Q: What is the target, and where does the binder sit?

A: It is an antibiotic biosynthesis monooxygenase from Iodobacter ciconiae, possibly one domain of it. A 73-residue minibinder lies against a site where helices meet largely hydrophobic strands. All structures and binding outcomes here are computed, and none is measured.

Q: The target sequence is: MVGPVSPPPSNSNKHRPHTMSMYIFATLESLPHTVEEVRAVLRNMAVSSRQEPGCLHYQLLQSAEQPTLLHVFEEYKDAESISAHQASPHYQNYRQIISDKLARQPSVTIMTSLLTDRSGH

The starting binder is: MELLTPAQRRRIEREAREYAESGKDDLRALLDLVRRKFRRVIDQYTDPEEREEFIQQLNETAVVVHVKYVGAV

Here is the predicted structure of the unmutated complex.
Amino acid sequence: MVGPVSPPPSNSNKHRPHTMSMYIFATLESLPHTVEEVRAVLRNMAVSSRQEPGCLHYQLLQSAEQPTLLHVFEEYKDAESISAHQASPHYQNYRQIISDKLARQPSVTIMTSLLTDRSGH
Amino acid sequence: MELLTPAQRRRIEREAREYAESGKDDLRALLDLVRRKFRRVIDQYTDPEEREEFIQQLNETAVVVHVKYVGAV
């Protein structure tokens, strides 16, 4: 059974103010002996974060040349979605577990898009 | 469309920076604080969609500073 077909977006409705996605790129460096533990903690973060209504993307990456170097690329619908992420039980658990497993503080950069898929820019 | 004036943006950035420098890291509380400080400006928007867009730009500005100083993942 075919479900209802969504109408195409109207151009006039597309010009109303909308939030732009916020992107986060984070780099974590494990200690030499904690790589697997850090990967496991971040894997759990990814599984849980992907279930958040406001988390549109959450990817865990490992440097091919330096295995202790892990990256997270995240996309949130809006600023309140990031607030909800940080208030979540999985985020709080990550914060408690991760701090003694890293060589240094994570590097975190927040960005907005230069291109939007919805507006065709 | 940028609804924040440069002065408003600098004020929000200063509030978020001072919040982080005081050792606070509760993003929800920061967003509530900034919205309270701007409530009169927010209330002057009669179009609900423009009001929401202003609030979203206000929140975005605060979050950018928060993430920079608090290091959230």
């Amino acid at each position: 059974m075919v479900g209802p077909v969504s109408p195409p977006p109207s151009n006039s409705n597309k010009h109303r103010p909308h939030t732009m996605s916020m992107y986060i790129f984070a780099t974590l460096e494990s200690l030499p002996h904690t790589v697997e533990e850090v990967r496991a903690v971040l894997r759990n973060m990814a599984v849980s974060s992907r279930q958040e209504p406001g988390c549109l993307h959450y990817q865990l990456l490992q440097s091919a040349e330096q295995p202790t170097l892990l990256h997270v690329f995240e996309e949130y619908k809006d600023a309140e979605s990031i607030s909800a992420h940080q208030a979540s039980p999985h985020y709080q658990n990550y914060r408690q577990i991760i701090s003694d497993k890293l060589a240094r503080q994570p590097s975190v950069t927040i960005m907005t898009s230069l291109l939007t898929d919805r507006s065709g820019h | 469309m940028e609804l924040l004036t440069p002065a408003q943006r600098r004020r929000i950035e200063r509030e978020a920076r001072e919040y982080a420098e005081s050792g606070k890291d509760d993003l929800r509380a920061l967003l509530d604080l900034v919205r309270r400080k701007f409530r009169r400006v927010i209330d002057q928007y009669t179009d609900p969609e423009e009001r929401e867009e202003f609030i979203q730009q206000l929140n975005e500005t605060a979050v950018v500073v928060h993430v920079k100083y608090v290091g959230a993942v």

How do they meet?

A: In binder helix 3, Glu60, Val63, Val64 and Val67 cover a patch including target Met22, Ala79, Ile82, Val108 and Ile110, while His66 hydrogen-bonds to target Gln86. Helix 2 rests Leu27 on target Ile82 and Ser83. Binder Asp25 and Arg35 form salt bridges with target Arg95 and Glu80, respectively. The terminal Val73 lies against target Ala26 and Tyr94, its backbone hydrogen-bonded to target His85. Each design mutates the parent sequence, the best binder so far.

Q: Does V67F reduce the binder's affinity for the target?

A: Yes, the predicted reduction is large. Val67 lies on target Val108 and Ile110, whereas phenylalanine meets target Ile82 instead. New contacts appear elsewhere, but the binder's Asp25 salt bridge breaks. The ring is probably too bulky for valine's place against the strand.

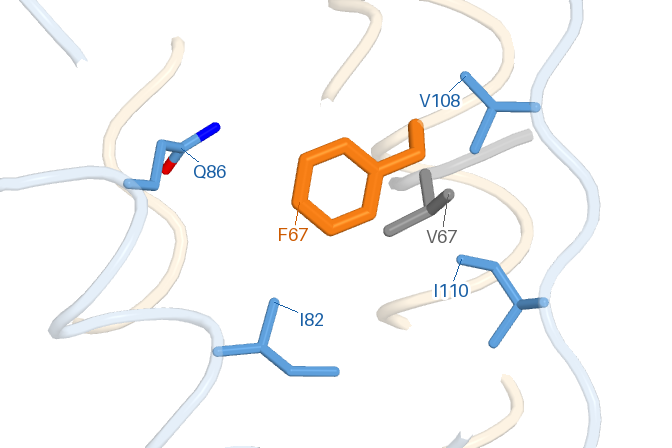
V67F beside target Ile82, Gln86, Val108 and Ile110, with the old side chain gray, the new one orange and target residues blue. The close-ups each come from a single predicted structure, whose polar contacts are dashed; the text goes by what most predictions agree on, which may be fewer bonds.

Q: Does L27Y with V73E improve or worsen binding?

A: It worsens predicted binding greatly, leaving no reliable placement for the binder. Leucine's contact with target Ile82 and valine's with target Ala26 are both hydrophobic. A larger ring or a charge could disturb them, but the two effects cannot be separated.

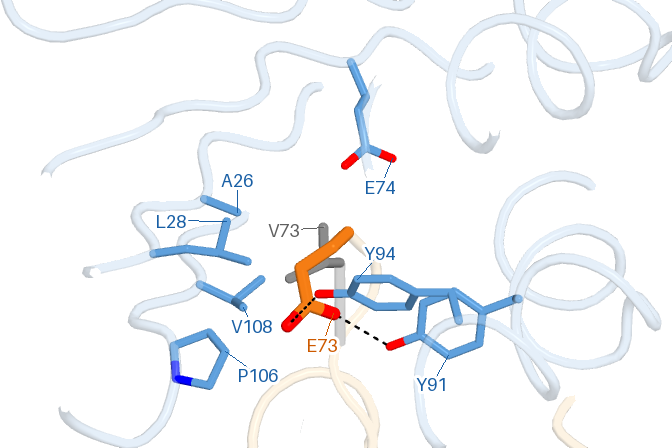
V73E with target Ala26, Glu74, Tyr94 and Val108.

Q: Is V73E favourable when paired with N59H?

A: No, the pair is predicted to be unfavourable. Binder Asn59 only grazes target Glu80, while histidine hydrogen-bonds to it. Glu73 retains valine's contacts and adds hydrogen bonds to target Tyr58 and Tyr94. However, the Asp25 salt bridge is lost, and the cost of burying a carboxylate may outweigh the new bonds.

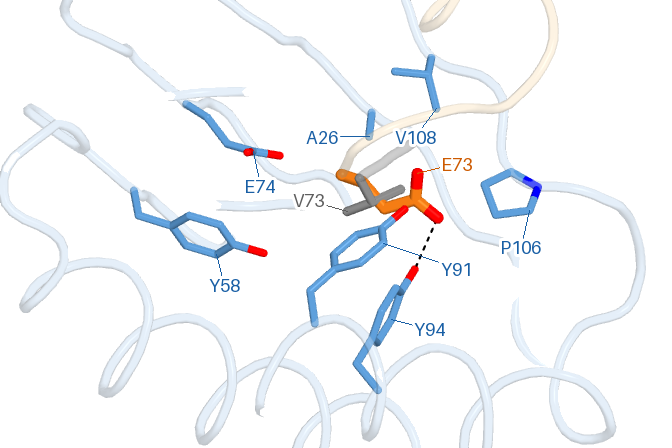
V73E with target Ala26, Tyr58, Glu74 and Tyr94.

Q: How would you describe the impact of V63F, V64Y and V73G?

A: Strongly negative, most likely: the prediction finds no dependable pose. Two aromatic rings replace compact valines facing target Met22, Ile82 and Ile110, while glycine removes the terminal side chain. Crowding and lost packing are both plausible.

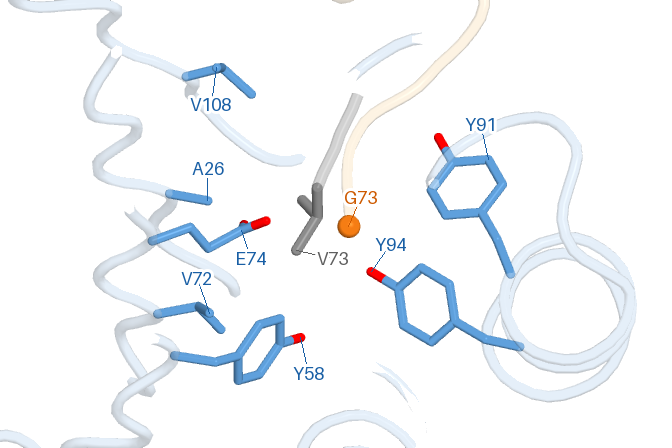
V73G with target Ala26, Tyr91, Tyr94 and Val108.

Q: Does V63I hold the target more firmly than the parent sequence does?

A: No, far less firmly in the model. Isoleucine retains valine's contacts with target Ala79 and Ile82 but loses target Met22. Such a cost for one added carbon suggests that helix 3 has very little room here.

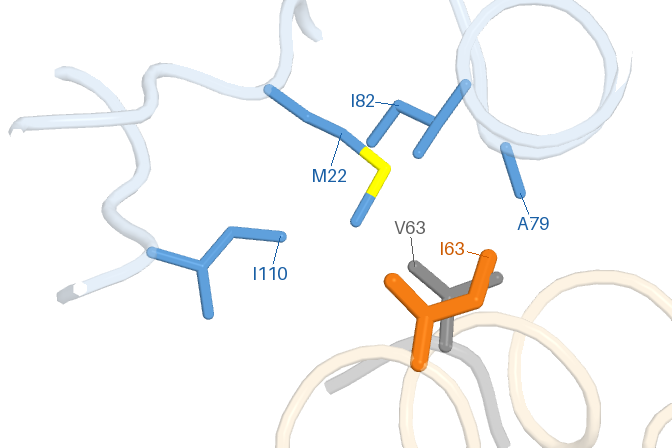
V63I with target Met22, Ala79, Ile82 and Ile110.

Q: Any binding penalty from R28W and E49I?

A: Yes, a large predicted penalty, with the binder's position left uncertain. Arg28 only brushes the target helix around Ser83, and Glu49 skims target Arg16. Both charges give way to hydrophobic groups, but such faint contacts do not explain the result.

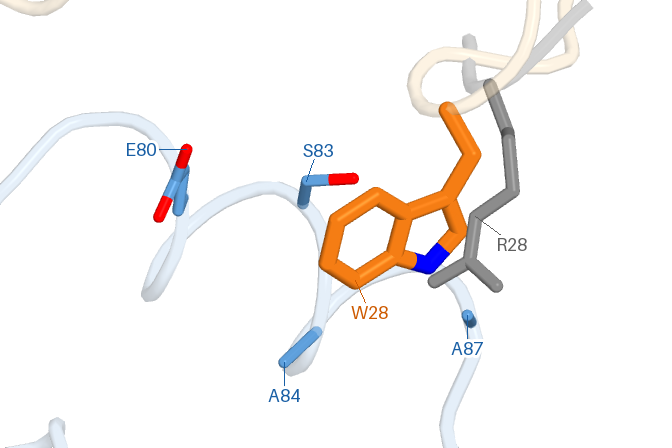
R28W with target Glu80, Ser83, Ala84 and Ala87.

Q: Do R28K, R35D and E49M reduce affinity?

A: Yes, sharply, as computed. Lys28 stays marginal, and Met49 has no lasting contact. Binder Arg35 loses its salt bridge when aspartate puts a like charge near target Glu80. That is the likeliest cause, though it is not isolated.

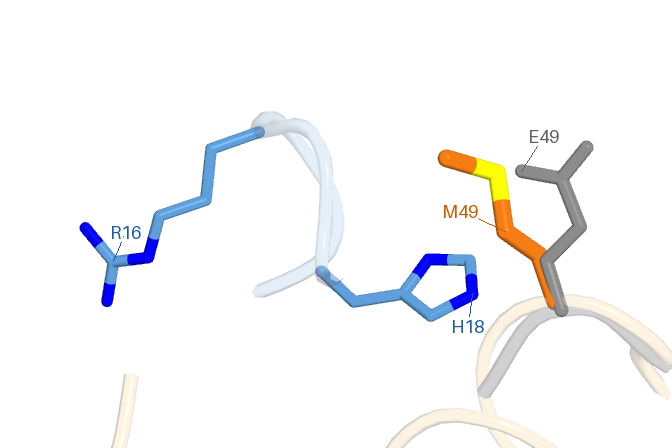
E49M with target Arg16 and His18, the old binder laid onto the new pose.

Q: Can you tell me whether R28K, L31G and E60G improve or worsen binding?

A: They worsen it, by prediction. Positions 28 and 31 lose their light touch on the target, and Gly60 gives up target Met22. The binder shifts, breaking its Arg35 salt bridge and His66 hydrogen bond. Glycines remove packing and tend to loosen helices, which may explain the movement.

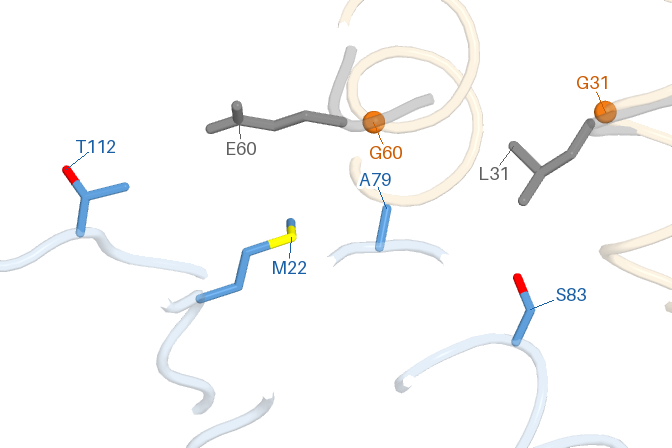
E60G and L31G with target Met22, Ala79 and Ser83.

Q: Is V63A a favourable change?

A: Yes, it is predicted to be favourable, and this design becomes the parent sequence. Of valine's partners, target Met22, Ala79 and Ile82, alanine retains only Ala79. Binder Leu31 gains target Glu80, while binder Val67 leaves target Val108. Given the isoleucine result, a smaller side chain probably lets the helices settle more comfortably against the target.

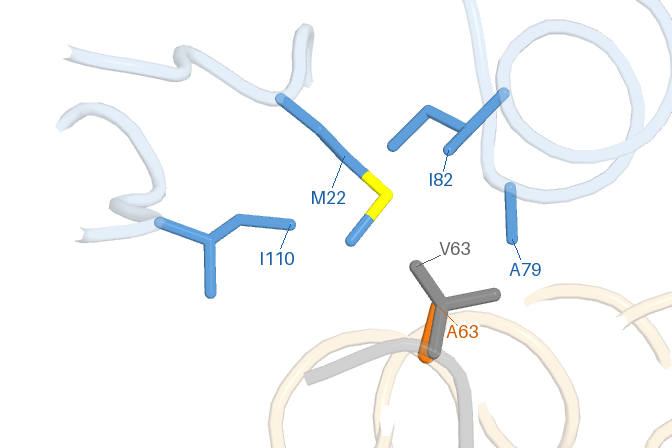
V63A with target Met22, Ala79, Ile82 and Ile110.

Q: What is the impact of L31N and V73K?

A: Very negative, most likely, as no convincing complex is predicted. Leu31 had been resting on target Ala79 and Glu80, and Val73 among target Ala26, Val72, Tyr94 and Pro106. An amide and a charged amine seem poor substitutes for that nonpolar packing.

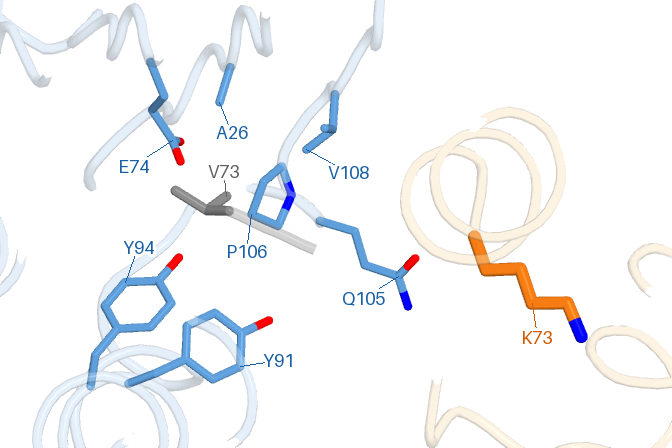
V73K with target Ala26, Tyr94 and Pro106, the variant laid onto the earlier design's pose.

Q: Do L31I, E60K and G71F leave the target more firmly bound?

A: No, less firmly in the prediction. Ile31 keeps target Ala79 but loses Glu80. Lys60 keeps target Met22 and adds Thr112, and Phe71 covers target Val108, which glycine hardly reached. Binder Ala72 loses target Gln86, so the ring may disturb the terminal loop, but the cause is unclear.

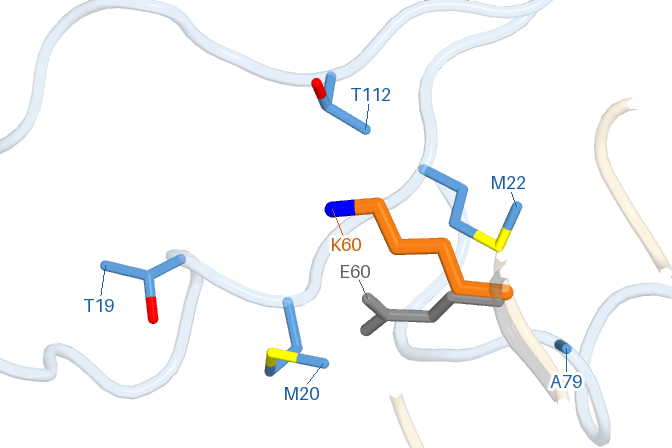
E60K with target Met20, Met22 and Thr112.

Q: Any penalty from E53I and A72V?

A: None; they bring a predicted bonus, and both join the parent sequence. Position 53 trades a hydrogen bond to the backbone of target His18 for packing on target Pro17. Position 72 moves from target Gln86 to Tyr91, an aromatic surface suited to valine. The backbones of binder Asp25 and Leu27 now bond to target Gln86. Either mutation could supply the gain.

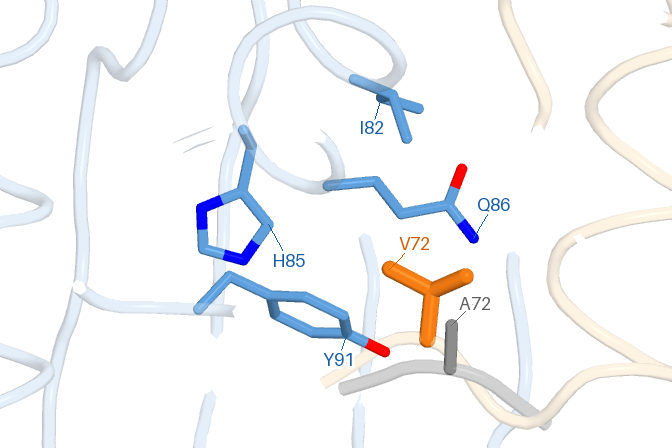
A72V with target Ile82, His85, Gln86 and Tyr91.

Q: Do V67Y, V72M and V73A reduce affinity?

A: Yes, expected affinity falls steeply. Tyr67 retains valine's packing and hydrogen-bonds to target Gln86, but Met72 leaves target Tyr91 for Arg95, and Ala73 scarcely reaches the pocket valine occupied. The binder shifts and loses its two backbone bonds to target Gln86. A bulkier helix face and an underfilled pocket may both contribute.

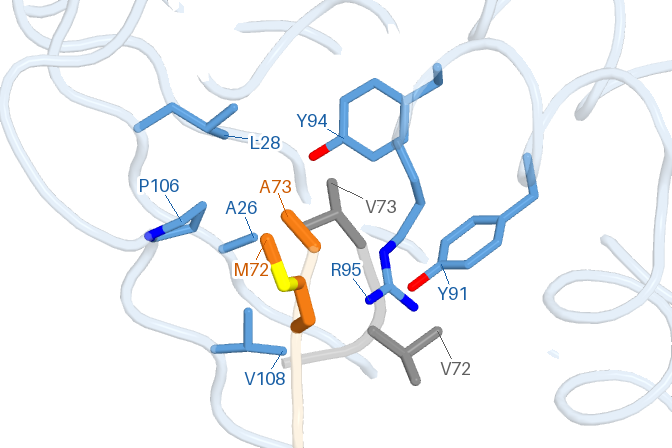
V73A and V72M with target Ala26, Tyr91, Tyr94 and Arg95.

Q: Do Q56M, A63L and V64L improve or worsen binding?

A: They worsen modelled binding considerably. Met56 loses glutamine's faint contacts, and Leu64 stays on target Ile110. Leu63 regains target Met22 and Ile82, yet binder Leu31 and Val67 lose target Ala79 and Ile82, respectively. This fits the idea that bulk at position 63 props the binder away.

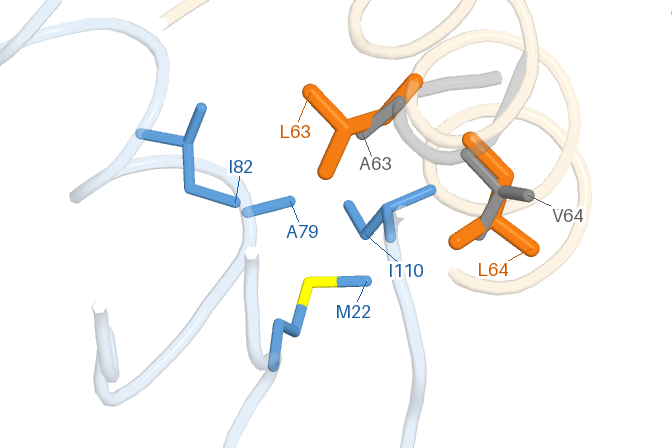
A63L and V64L with target Met22, Ala79, Ile82 and Ile110.

Q: Are E49D, E60R and K68Q favourable?

A: Yes, the prediction is favourable, and all three enter the parent sequence. The shorter Asp49 lets go of target Arg16 and Pro17, Arg60 lies on target Met22 as glutamate did, and Gln68 remains peripheral. Elsewhere, binder Val72 gains target Ile24, and the backbones of binder Arg28 and Val73 bond to target Ser83 and Tyr91, respectively, though other contacts lapse. The benefit may be indirect, and no single mutation can claim it.

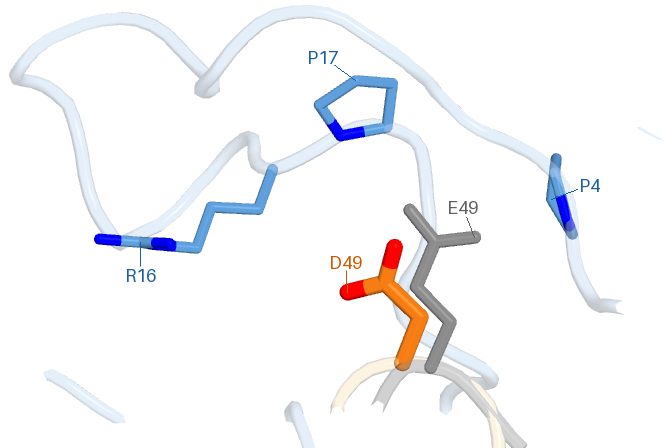
E49D with target Pro4, Arg16 and Pro17.

Q: How would you describe the impact of L27A and N59H?

A: Negative, according to the prediction. Ala27 keeps target Ser83 but cannot reach Ile82. His59 again bonds to target Glu80, while binder Arg28, His66 and Val73 each lose a hydrogen bond. Leucine may help hold this edge in place.

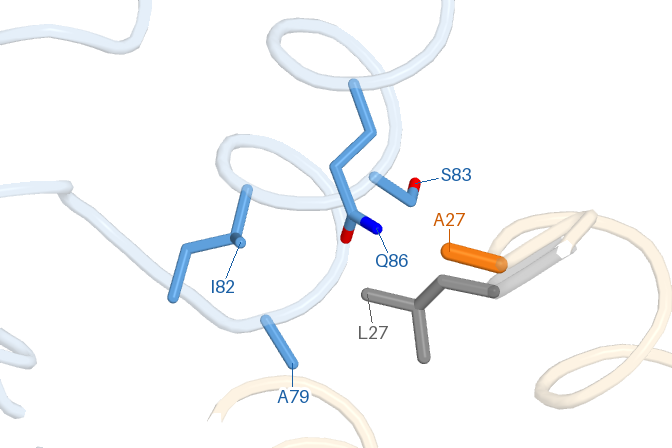
L27A with target Ile82, Ser83 and Gln86.

Q: Do H66Q and V73I give a firmer hold than the parent sequence?

A: No, a weaker one is predicted. Gln66 fails to keep histidine's bond to target Gln86. Ile73 reaches further, adding target Leu28, Val72 and Val108, but loses the backbone bond to target Tyr91. The extra packing apparently does not repay those losses.

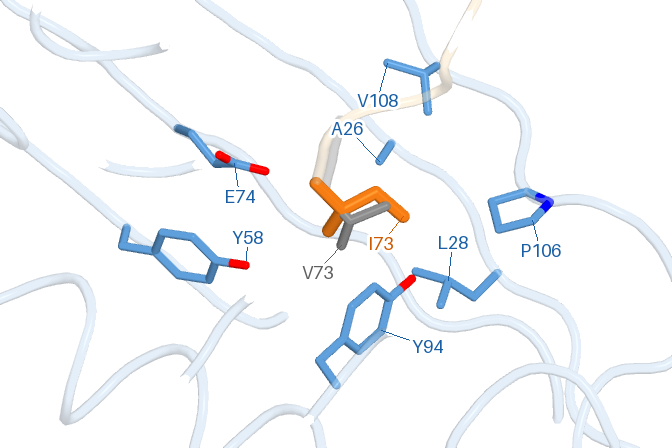
V73I with target Ala26, Leu28, Tyr94 and Val108.

Q: Any penalty from N59L, R60M and V73M?

A: Yes, a computed penalty. Leu59 settles against target Glu80, and Met60 adds target Met20 to Met22. Met73 extends to target Leu28 and exchanges its backbone bond with target Tyr91 for one with Tyr58, while binder Val72 leaves target Ile24. The longer side chain may displace the tail, though it is not tested alone.

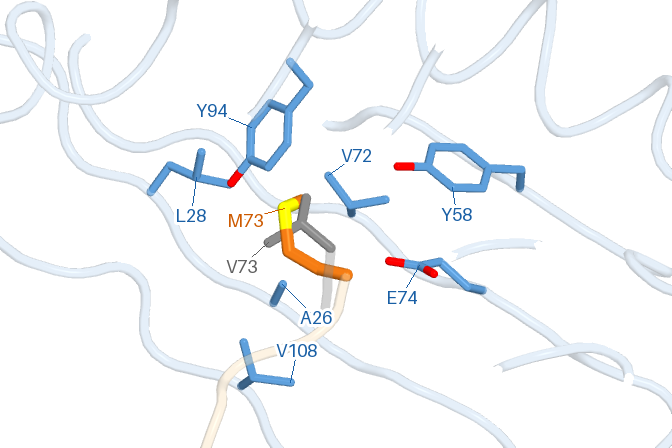
V73M with target Leu28, Tyr58, Val72 and Tyr94.

Q: Do L27N and I53R reduce affinity?

A: Yes, they reduce predicted affinity. Position 53 has no stable contact before or after. Asn27 hydrogen-bonds to target Ser83 and Gln86 but gives up target Ile82. The His66 bond breaks, and binder Val67 and Val72 leave target Ile24. As with alanine, losing leucine's hydrophobic contact is a plausible cause.

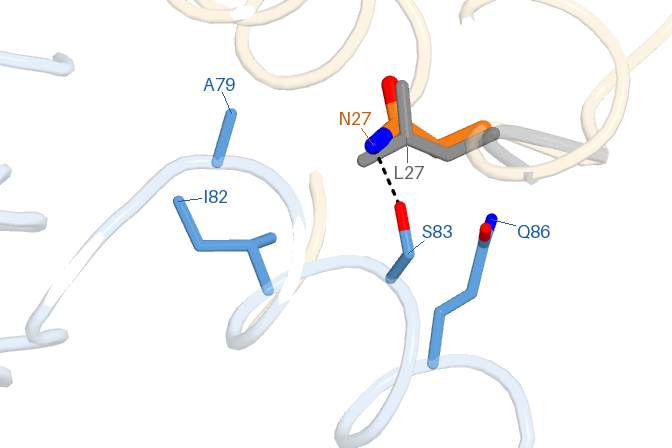
L27N with target Ile82, Ser83 and Gln86.

Q: Which design is best overall?

A: The one carrying E49D, E53I, E60R, V63A, K68Q and A72V. It is predicted to bind far better than the start, with a confidently modelled interface.

Its sequence is: MELLTPAQRRRIEREAREYAESGKDDLRALLDLVRRKFRRVIDQYTDPDEREIFIQQLNRTAAVVHVQYVGVV

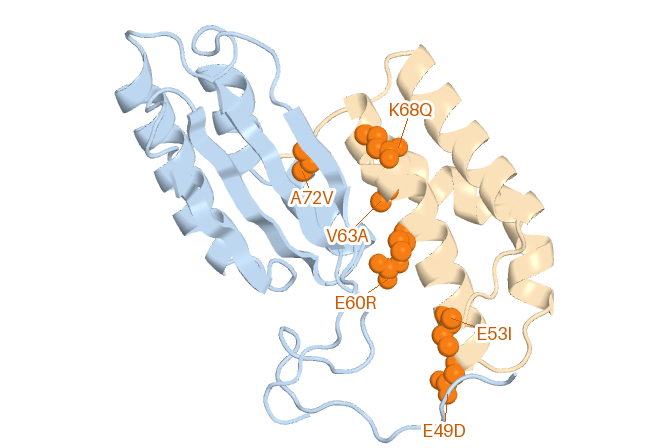
The whole final complex, with the target pale blue, the binder pale orange and side chains that differ from the start as orange spheres.

Q: What does this target want from a binder?

A: The predictions favour compact hydrophobic side chains on helix 3: Ala63 against target Ala79, Val64 on target Ile110, and Val67 on target Ile24 and Ile110. In the tail, they favour Val72 against target Ile24 and Ile82, and Val73 among target Ala26, Tyr94 and Pro106, its backbone bonded to target His85 and Tyr91. Leucines at 27 and 31 cover the target helix, and the long Arg60 lies on target Met22. Around that core, the best design pairs binder Asp25 with target Arg95, binder Arg35 with target Glu80, and binder His66 with target Gln86.

The clearest things to avoid are extra bulk at position 63 and an aromatic ring at 67, each supported by a single mutation. Designs that replace Leu27, Leu31, Arg35, His66 or Val73 also fare worse, though always alongside other changes. The predictions favour a close fit here, and added contacts alone do not ensure one.